# Editing a minibinder against an LRRCT domain-containing protein

A tyrosine on a target loop is the landmark of this site, touched by two helices of the 93-residue starting minibinder. The target is an LRRCT domain-containing protein from Oedothorax gibbosus, possibly a single domain of it. Every structure and binding outcome here is computed, not measured.

Target sequence: MFPRRTKLRIIGLSYNKISTLPSDIFSDMPFLEQVFLAGNMMAVLPEETFQPVMSQLKILTVRGNPIKCDCSIAWVLQERVVKGNCYAPKAIRDKPFSQLTRRDIRC

Starting binder: QATIRFRPDGQLIFPTEDLIVVIDFPRLFGGKLPPTPESYRSFLDKLLSLRDNPEAIRRYIRQLRGDDDEDEDDEDIDDIVLMFLEVLRRLRQ

Computed backbone of the complex, before any changes:
């Protein structure tokens, strides 16, 4: 929960110990442009959490998280502002989202 | 004006009207920066002295992380530099 959420343009939470985010954390943030979440402990990137701000984001980085790249992150393939890499499954570990295909995630 | 706070557990907190940054310094630097108020203050003072030179900031952060292999961490360093540049712009105000 962030006070003054309607005026926020930048949220920087890189290099913390975040494993999950409240599903409504980005609600009512019409000016949000940059989200830094690199170096945390997230395995899942739920579409519903990020959807409220995806149309205006210029940067969303989740590099260095233990992301499980399965069909649940297929939404990322069409979102060029989302920068990250896979941790699981092992066959695609370290593959950046920019090189990820629907075949890689069996979607 | 916004004020950076360093917590005893090594967390940096910087809230402003349009930006919130929270970083765990031991996690960012892998324990290579001594976890003391003096070392955190020195880091901030150095960044402020470099605020108009993003490439110098990049080199300084890379040095503190102990990264001698410039090729493997370029994107991670760029993300870190971008985030700190936004912090520094607001500290001048």
């Amino acid at each position: 929960m962030f006070p003054r959420r309607t005026k926020l343009r930048i949220i920087g939470l890189s290099y913390n110990k975040i494993s999950t985010l409240p599903s409504d954390i980005f609600s009512d943030m019409p000016f949000l442009e940059q989200v830094f979440l690199a170096g945390n402990m997230m395995a899942v990137l739920p579409e519903e959490t990020f959807q409220p701000v995806m149309s205006q984001l210029k940067i969303l980085t989740v590099r260095g998280n233990p992301i499980k790249c399965d069909c649940s992150i297929a939404w990322v393939l069409q979102e060029r502002v989302v920068k990250g890499n896979c941790y699981a499954p092992k066959a695609i570990r370290d593959k950046p989202f920019s090189q990820l295909t629907r075949r890689d995630i069996r979607c | 004006q916004a004020t950076i706070r360093f917590r005893p557990d090594g967390q940096l907190i910087f809230p402003t009207e349009d930006l919130i940054v929270v970083i765990d310094f031991p996690r960012l630097f892998g324990g290579k920066l001594p976890p003391t108020p003096e070392s955190y203050r020195s880091f901030l003072d150095k960044l402020l002295s470099l605020r108009d030179n993003p490439e110098a900031i990049r080199r300084y952060i890379r040095q503190l992380r102990g990264d001698d292999d410039e090729d493997e961490d370029d994107e991670d360093i760029d993300d870190i530099v971008l985030m700190f540049l936004e912090v520094l712009r607001r500290l001048r105000q």

The binder's third strand pairs with the target strand at I10 and G12. Helices 1 and 4 meet the tyrosine, target Y15, and helix 4 also reaches target F36 and R63. Below, residues are the binder's unless marked as the target's. Each variant is made from the baseline, the best design so far, and only improvements are carried forward.

## 1. L28H

L28, in helix 1, rests against target Y15. The prediction for L28H is a setback. Histidine keeps that contact and hydrogen-bonds to the tyrosine's backbone, but R27 shifts from target Y15 to target K17, which may outweigh the new bond.

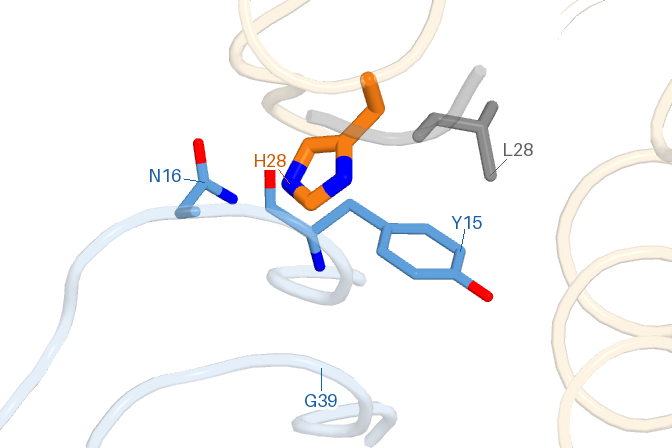
L28H near target Y15, N16 and G39, with the old side chain gray, the new one orange and target residues blue. In every panel, a dashed line is a polar contact in that particular model; the description keeps to bonds found in a majority of the models.

## 2. L28N

The same leucine on target Y15 becomes asparagine. The model finds essentially no change from the baseline. N28 trades packing for a hydrogen bond to the tyrosine's backbone, while D24 loses its own. New D79 contacts with target S14 and F36 may compensate.

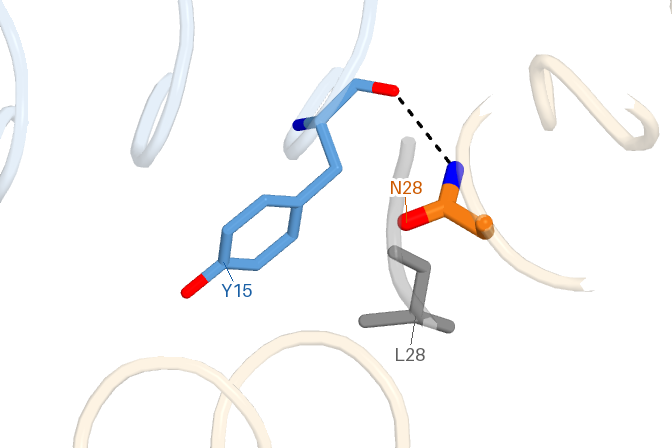
L28N beside target Y15.

## 3. R27D and L28R

Both original residues touch target Y15, and R27 hydrogen-bonds to the backbone of target N16 and G39. In this binder, the pair sharply reduces predicted binding. D27 forms a salt bridge with target K17, and R28 stays on the tyrosine. Losing the backbone bonds may be the cost, though neither edit is isolated.

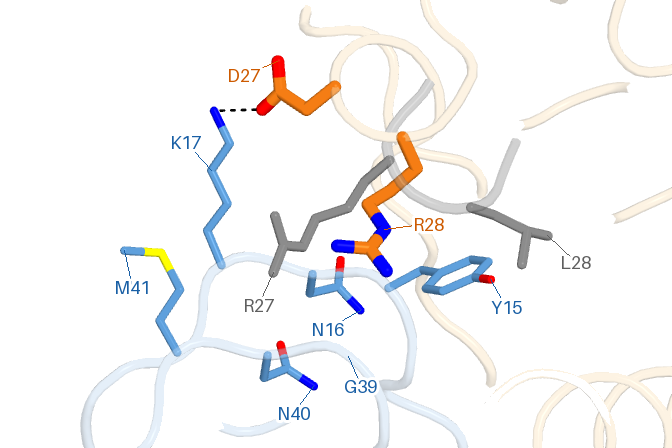
R27D and L28R near target Y15, N16, K17 and G39.

## 4. L19M and D24N

Strand residue L19 touches target I10, while loop residue D24 hydrogen-bonds to target Y15 and N16 and forms a salt bridge with target K17. These edits are expected to leave the binder neither tighter nor looser. M19 keeps its contact, but N24 only grazes the loop. Gains elsewhere, including an E86 hydrogen bond to target Q34, may offset this.

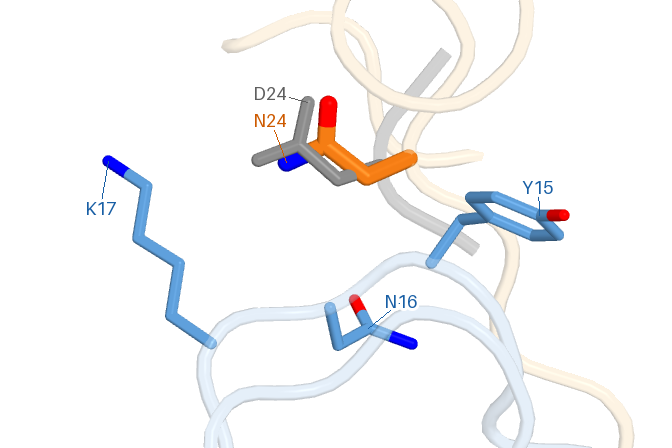
D24N near target Y15, N16 and K17.

## 5. E17P

E17, in the loop before the pairing strand, forms a salt bridge with target K7. According to the model, E17P likely enhances binding, and it joins the baseline. Proline hardly touches the target, but D76 gains contact with target R63, and D79 with target A38. A stiffer loop may help seat the binder.

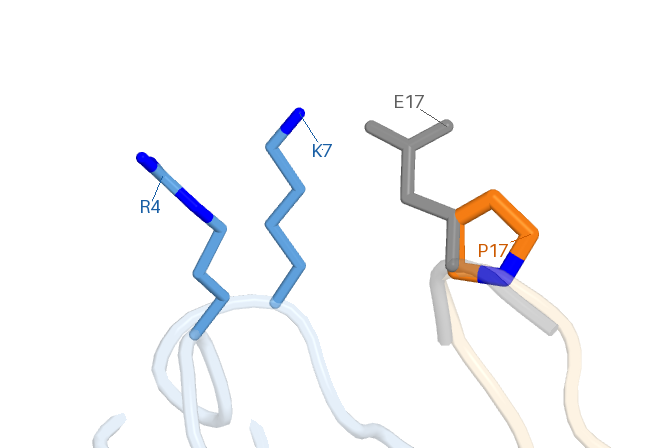
E17P near target R4 and K7.

## 6. L19F and L28I

The two leucines lie against target I10 and Y15, respectively. This variant is predicted to bind far more weakly than the baseline. Both contacts persist, but D24 loses hydrogen bonds to target Y15 and N16. Added bulk at 19 or altered branching at 28 may disturb the backbone pairing.

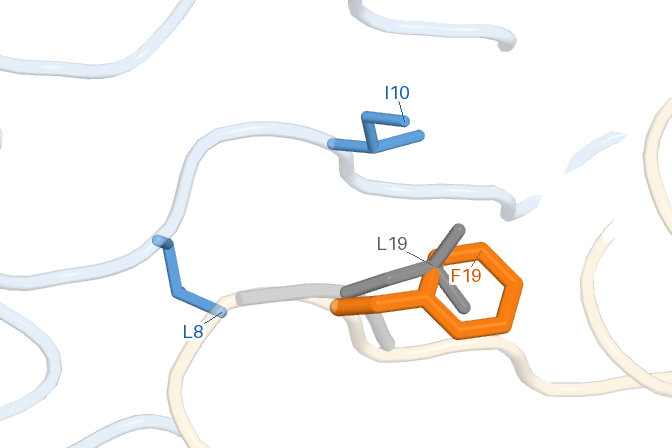
L19F near target L8 and I10.

## 7. R27L and L28E

R27 hydrogen-bonds to the backbone of target N16, G39 and N40, and both residues touch target Y15. The computed result is a large setback. The model cannot place this binder reliably, so new contacts are unknown. Removing arginine's hydrogen-bond donors and putting a charge beside the ring are both plausible causes.

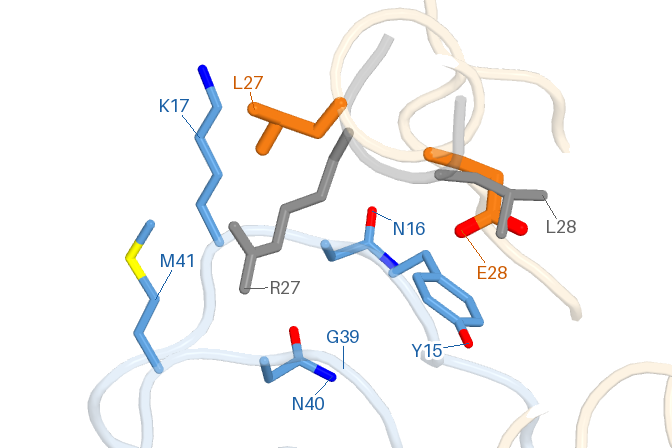
R27L and L28E near target Y15, N16, G39 and N40.

## 8. L19V and L82Q

L19 contacts target I10, and L82, in helix 4, contacts target F36. The model reports an improvement on the baseline, and both edits are carried forward. Each new residue keeps its partner, while P17 gains a backbone hydrogen bond to target R4 and I20 reaches target P3. Closer engagement of the target's N-terminus may explain the gain, which cannot be assigned to either edit alone.

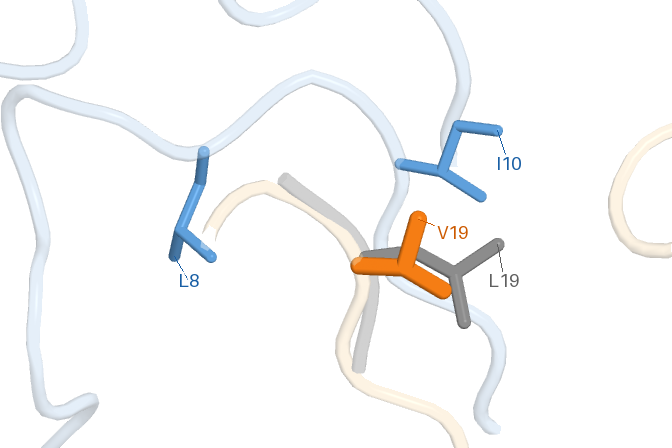
L19V near target L8 and I10.

## 9. I23K and D76Y

Strand residue I23 grazes target S14 and N16, while D76, in helix 4, hydrogen-bonds to target Y15. Together the edits greatly reduce modelled binding. No reliable arrangement emerges. Lysine may unsettle the strand, or the new ring may crowd the target's tyrosine.

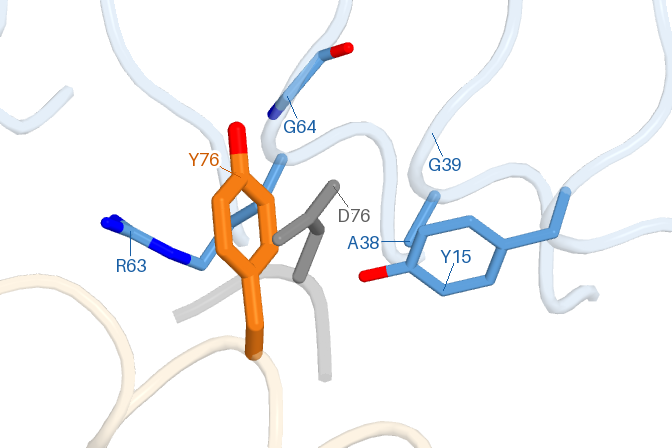
D76Y near target Y15, R63 and G64.

## 10. D24N and E75P

D24 holds the target loop from Y15 to K17, and E75, in helix 4, pairs with target R63. The edits are expected to make a much looser binder. Both salt bridges disappear along with D24's hydrogen bonds, leaving N24 against target N16 alone. Either edit could contribute.

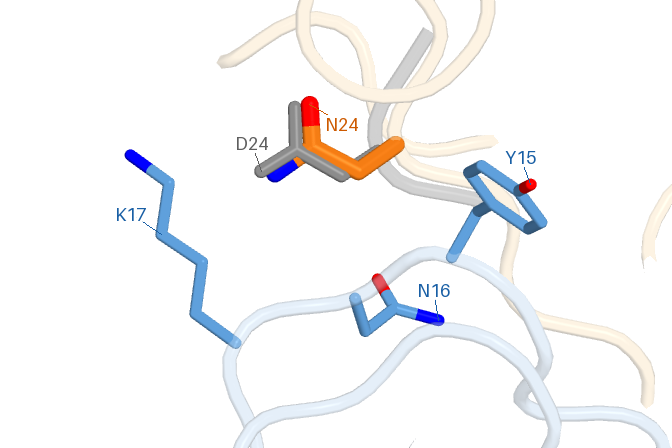
D24N beside target Y15, N16 and K17.

## 11. I23V

I23 only brushes target S14 and N16. By the model's account, I23V likely has no appreciable effect on binding. Valine still skims target N16, suggesting that isoleucine's extra carbon adds little.

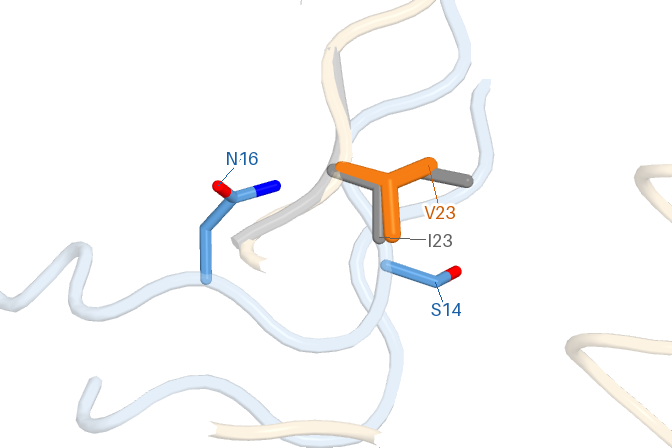
I23V near target S14 and N16.

## 12. I23V and D24N

This variant shortens the peripheral I23 and neutralizes D24, the partner of target K17. It is predicted to bind far more weakly than the baseline. N24 touches target N16 but loses the salt bridge and hydrogen bonds. Since I23V alone is neutral, D24N is the likelier cause.

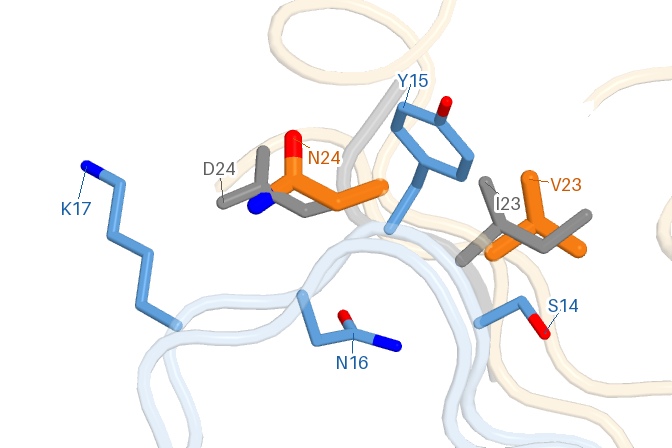
I23V and D24N near target S14, Y15, N16 and K17.

## 13. D24N

D24, bonded to target Y15, N16 and K17, now changes alone. The prediction is a large setback. Asparagine scarcely reaches those residues, suggesting that the charge helps hold the backbone in place. Variant 4 tolerates the same edit alongside L19M on an earlier baseline, so the penalty appears to depend on context.

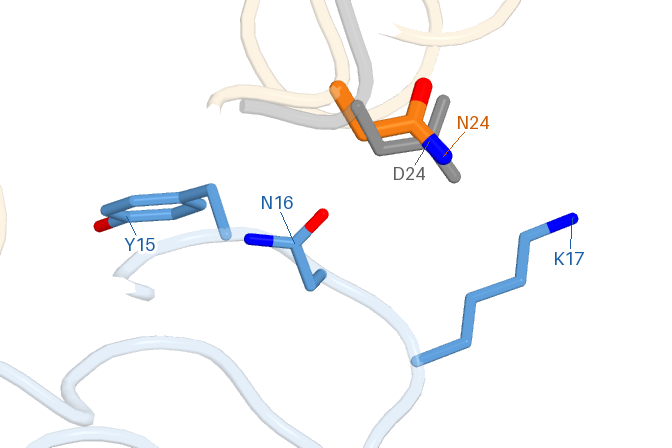
D24N with target Y15, N16 and K17.

## 14. T16S

Loop residue T16 has no consistent contact with the target. T16S is computed as a steep regression from the baseline. Serine makes no steady contact either, so direct contacts do not explain this. P17 and I20 lose their hold on target R4, K7 and P3, hinting at an altered loop shape.

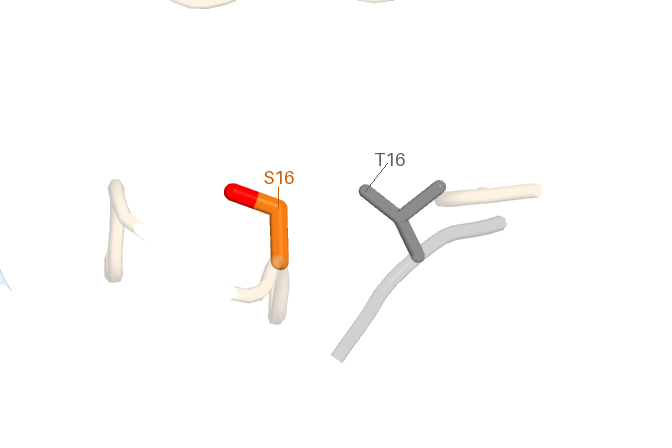
T16S, with the old binder laid onto the new pose and no target residue close enough to draw.

## 15. V22D and D76E

Strand residue V22 lies against target L13, and D76 hydrogen-bonds to target Y15. The pair strongly reduces predicted binding. E76 keeps its bond and reaches target R63 and G64, but D22 leaves target L13, and D24 loses its salt bridge. The lost hydrophobic contact looks the more likely cause.

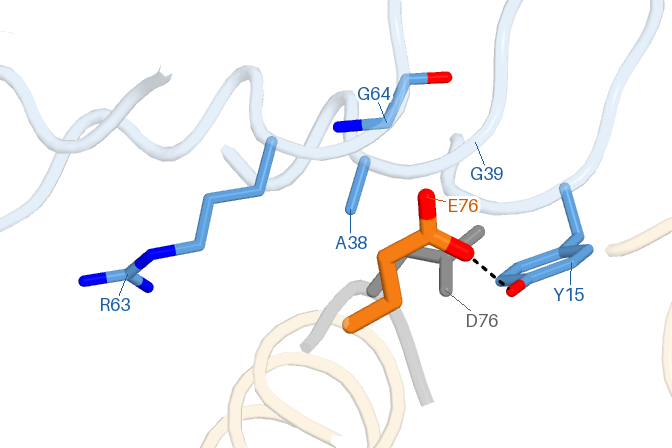
D76E near target Y15, R63 and G64.

## 16. I23V and E75P

I23 skims target S14 and N16, while E75 forms a salt bridge with target R63. The modelled binder is neither tighter nor looser. P75 still touches the arginine, so this salt bridge seems dispensable, pointing to D24N as the problem in variant 10.

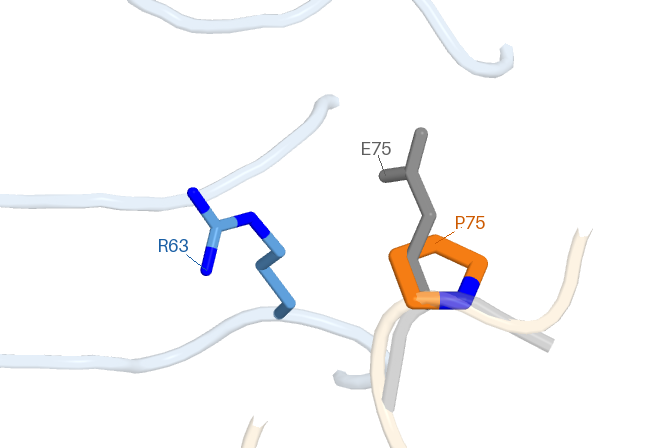
E75P beside target R63.

## 17. V22D

V22 touches target L13 and makes backbone hydrogen bonds to target G12 and N16. The model indicates that V22D likely diminishes binding greatly. Those bonds survive, but the leucine contact goes, as do D24's bonds to target N16 and K17. A carboxylate probably suits this nonpolar spot poorly, which could also account for variant 15.

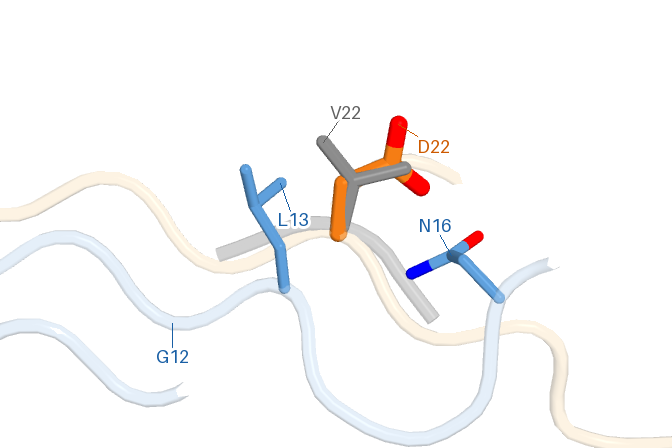
V22D near target G12, L13 and N16.

## 18. I23F and E86R

I23 sits at the interface's edge, while E86, in helix 4, hydrogen-bonds to target Q34 and touches target F36 and I59. This variant is predicted to bind much more weakly than the baseline. F23 stays peripheral, and R86 loses the hydrogen bond and the isoleucine contact. E75 and D79 also lose interactions, so either edit may displace helix 4.

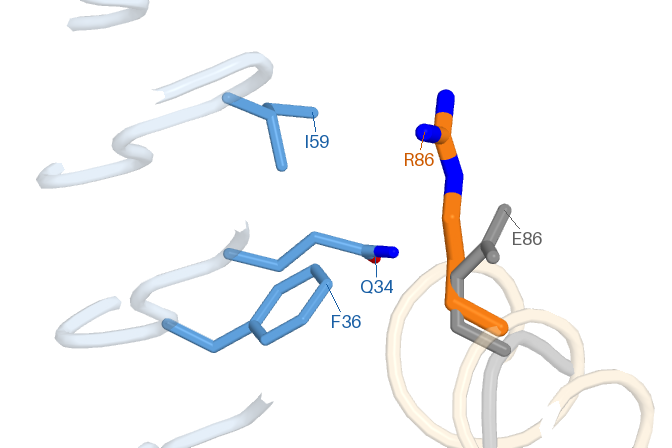
E86R near target Q34, F36 and I59.

## 19. D79W

D79, in helix 4, touches target A38 and T61 and forms a salt bridge with target R63. The computed outcome is a large setback. Tryptophan lies against target I10 and F36 instead, and contacts with the target's N-terminus are lost. Its bulk probably forces a different pose.

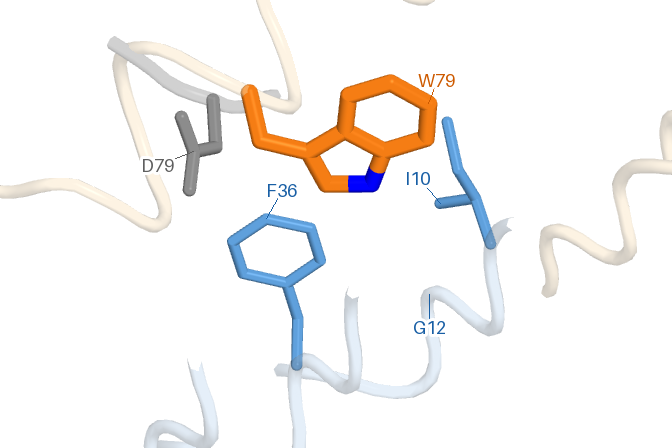
D79W near target I10, G12 and F36, with the old binder laid onto the new pose.

## The final design and what the target wants

The best design is variant 8, carrying E17P, L19V and L82Q. It is predicted to bind far better than the start, with a confidently modelled interface.

Final binder: QATIRFRPDGQLIFPTPDVIVVIDFPRLFGGKLPPTPESYRSFLDKLLSLRDNPEAIRRYIRQLRGDDDEDEDDEDIDDIVQMFLEVLRRLRQ

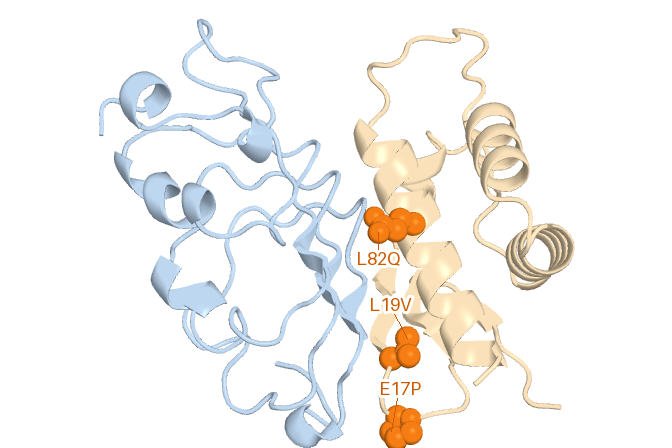
The final complex, with the target pale blue, the binder pale orange and side chains that differ from the start as orange spheres.

The predictions favor backbone pairing through D18, I20, V22 and D24, with a modest hydrophobic side chain at 19 against target I10 and a nonpolar one at 22 against target L13. Around target Y15, they favor aspartate at 24 to pair with target K17, arginine at 27 to donate hydrogen bonds to the target backbone, and leucine or asparagine at 28. Before the strand, they favor threonine at 16 and proline at 17.

On helix 4, the preferred model places small acidic residues at 76 and 79 against target Y15 and R63, respectively, and Q82, M83 and E86 over target F36. Valine at 23 and proline at 75 are tolerated.

The predictions disfavor aspartate at 22, tryptophan at 79, serine at 16, histidine at 28 and, in the final design, asparagine at 24. Replacing R27, D76 or E86 also looks risky, although that evidence comes only from paired edits.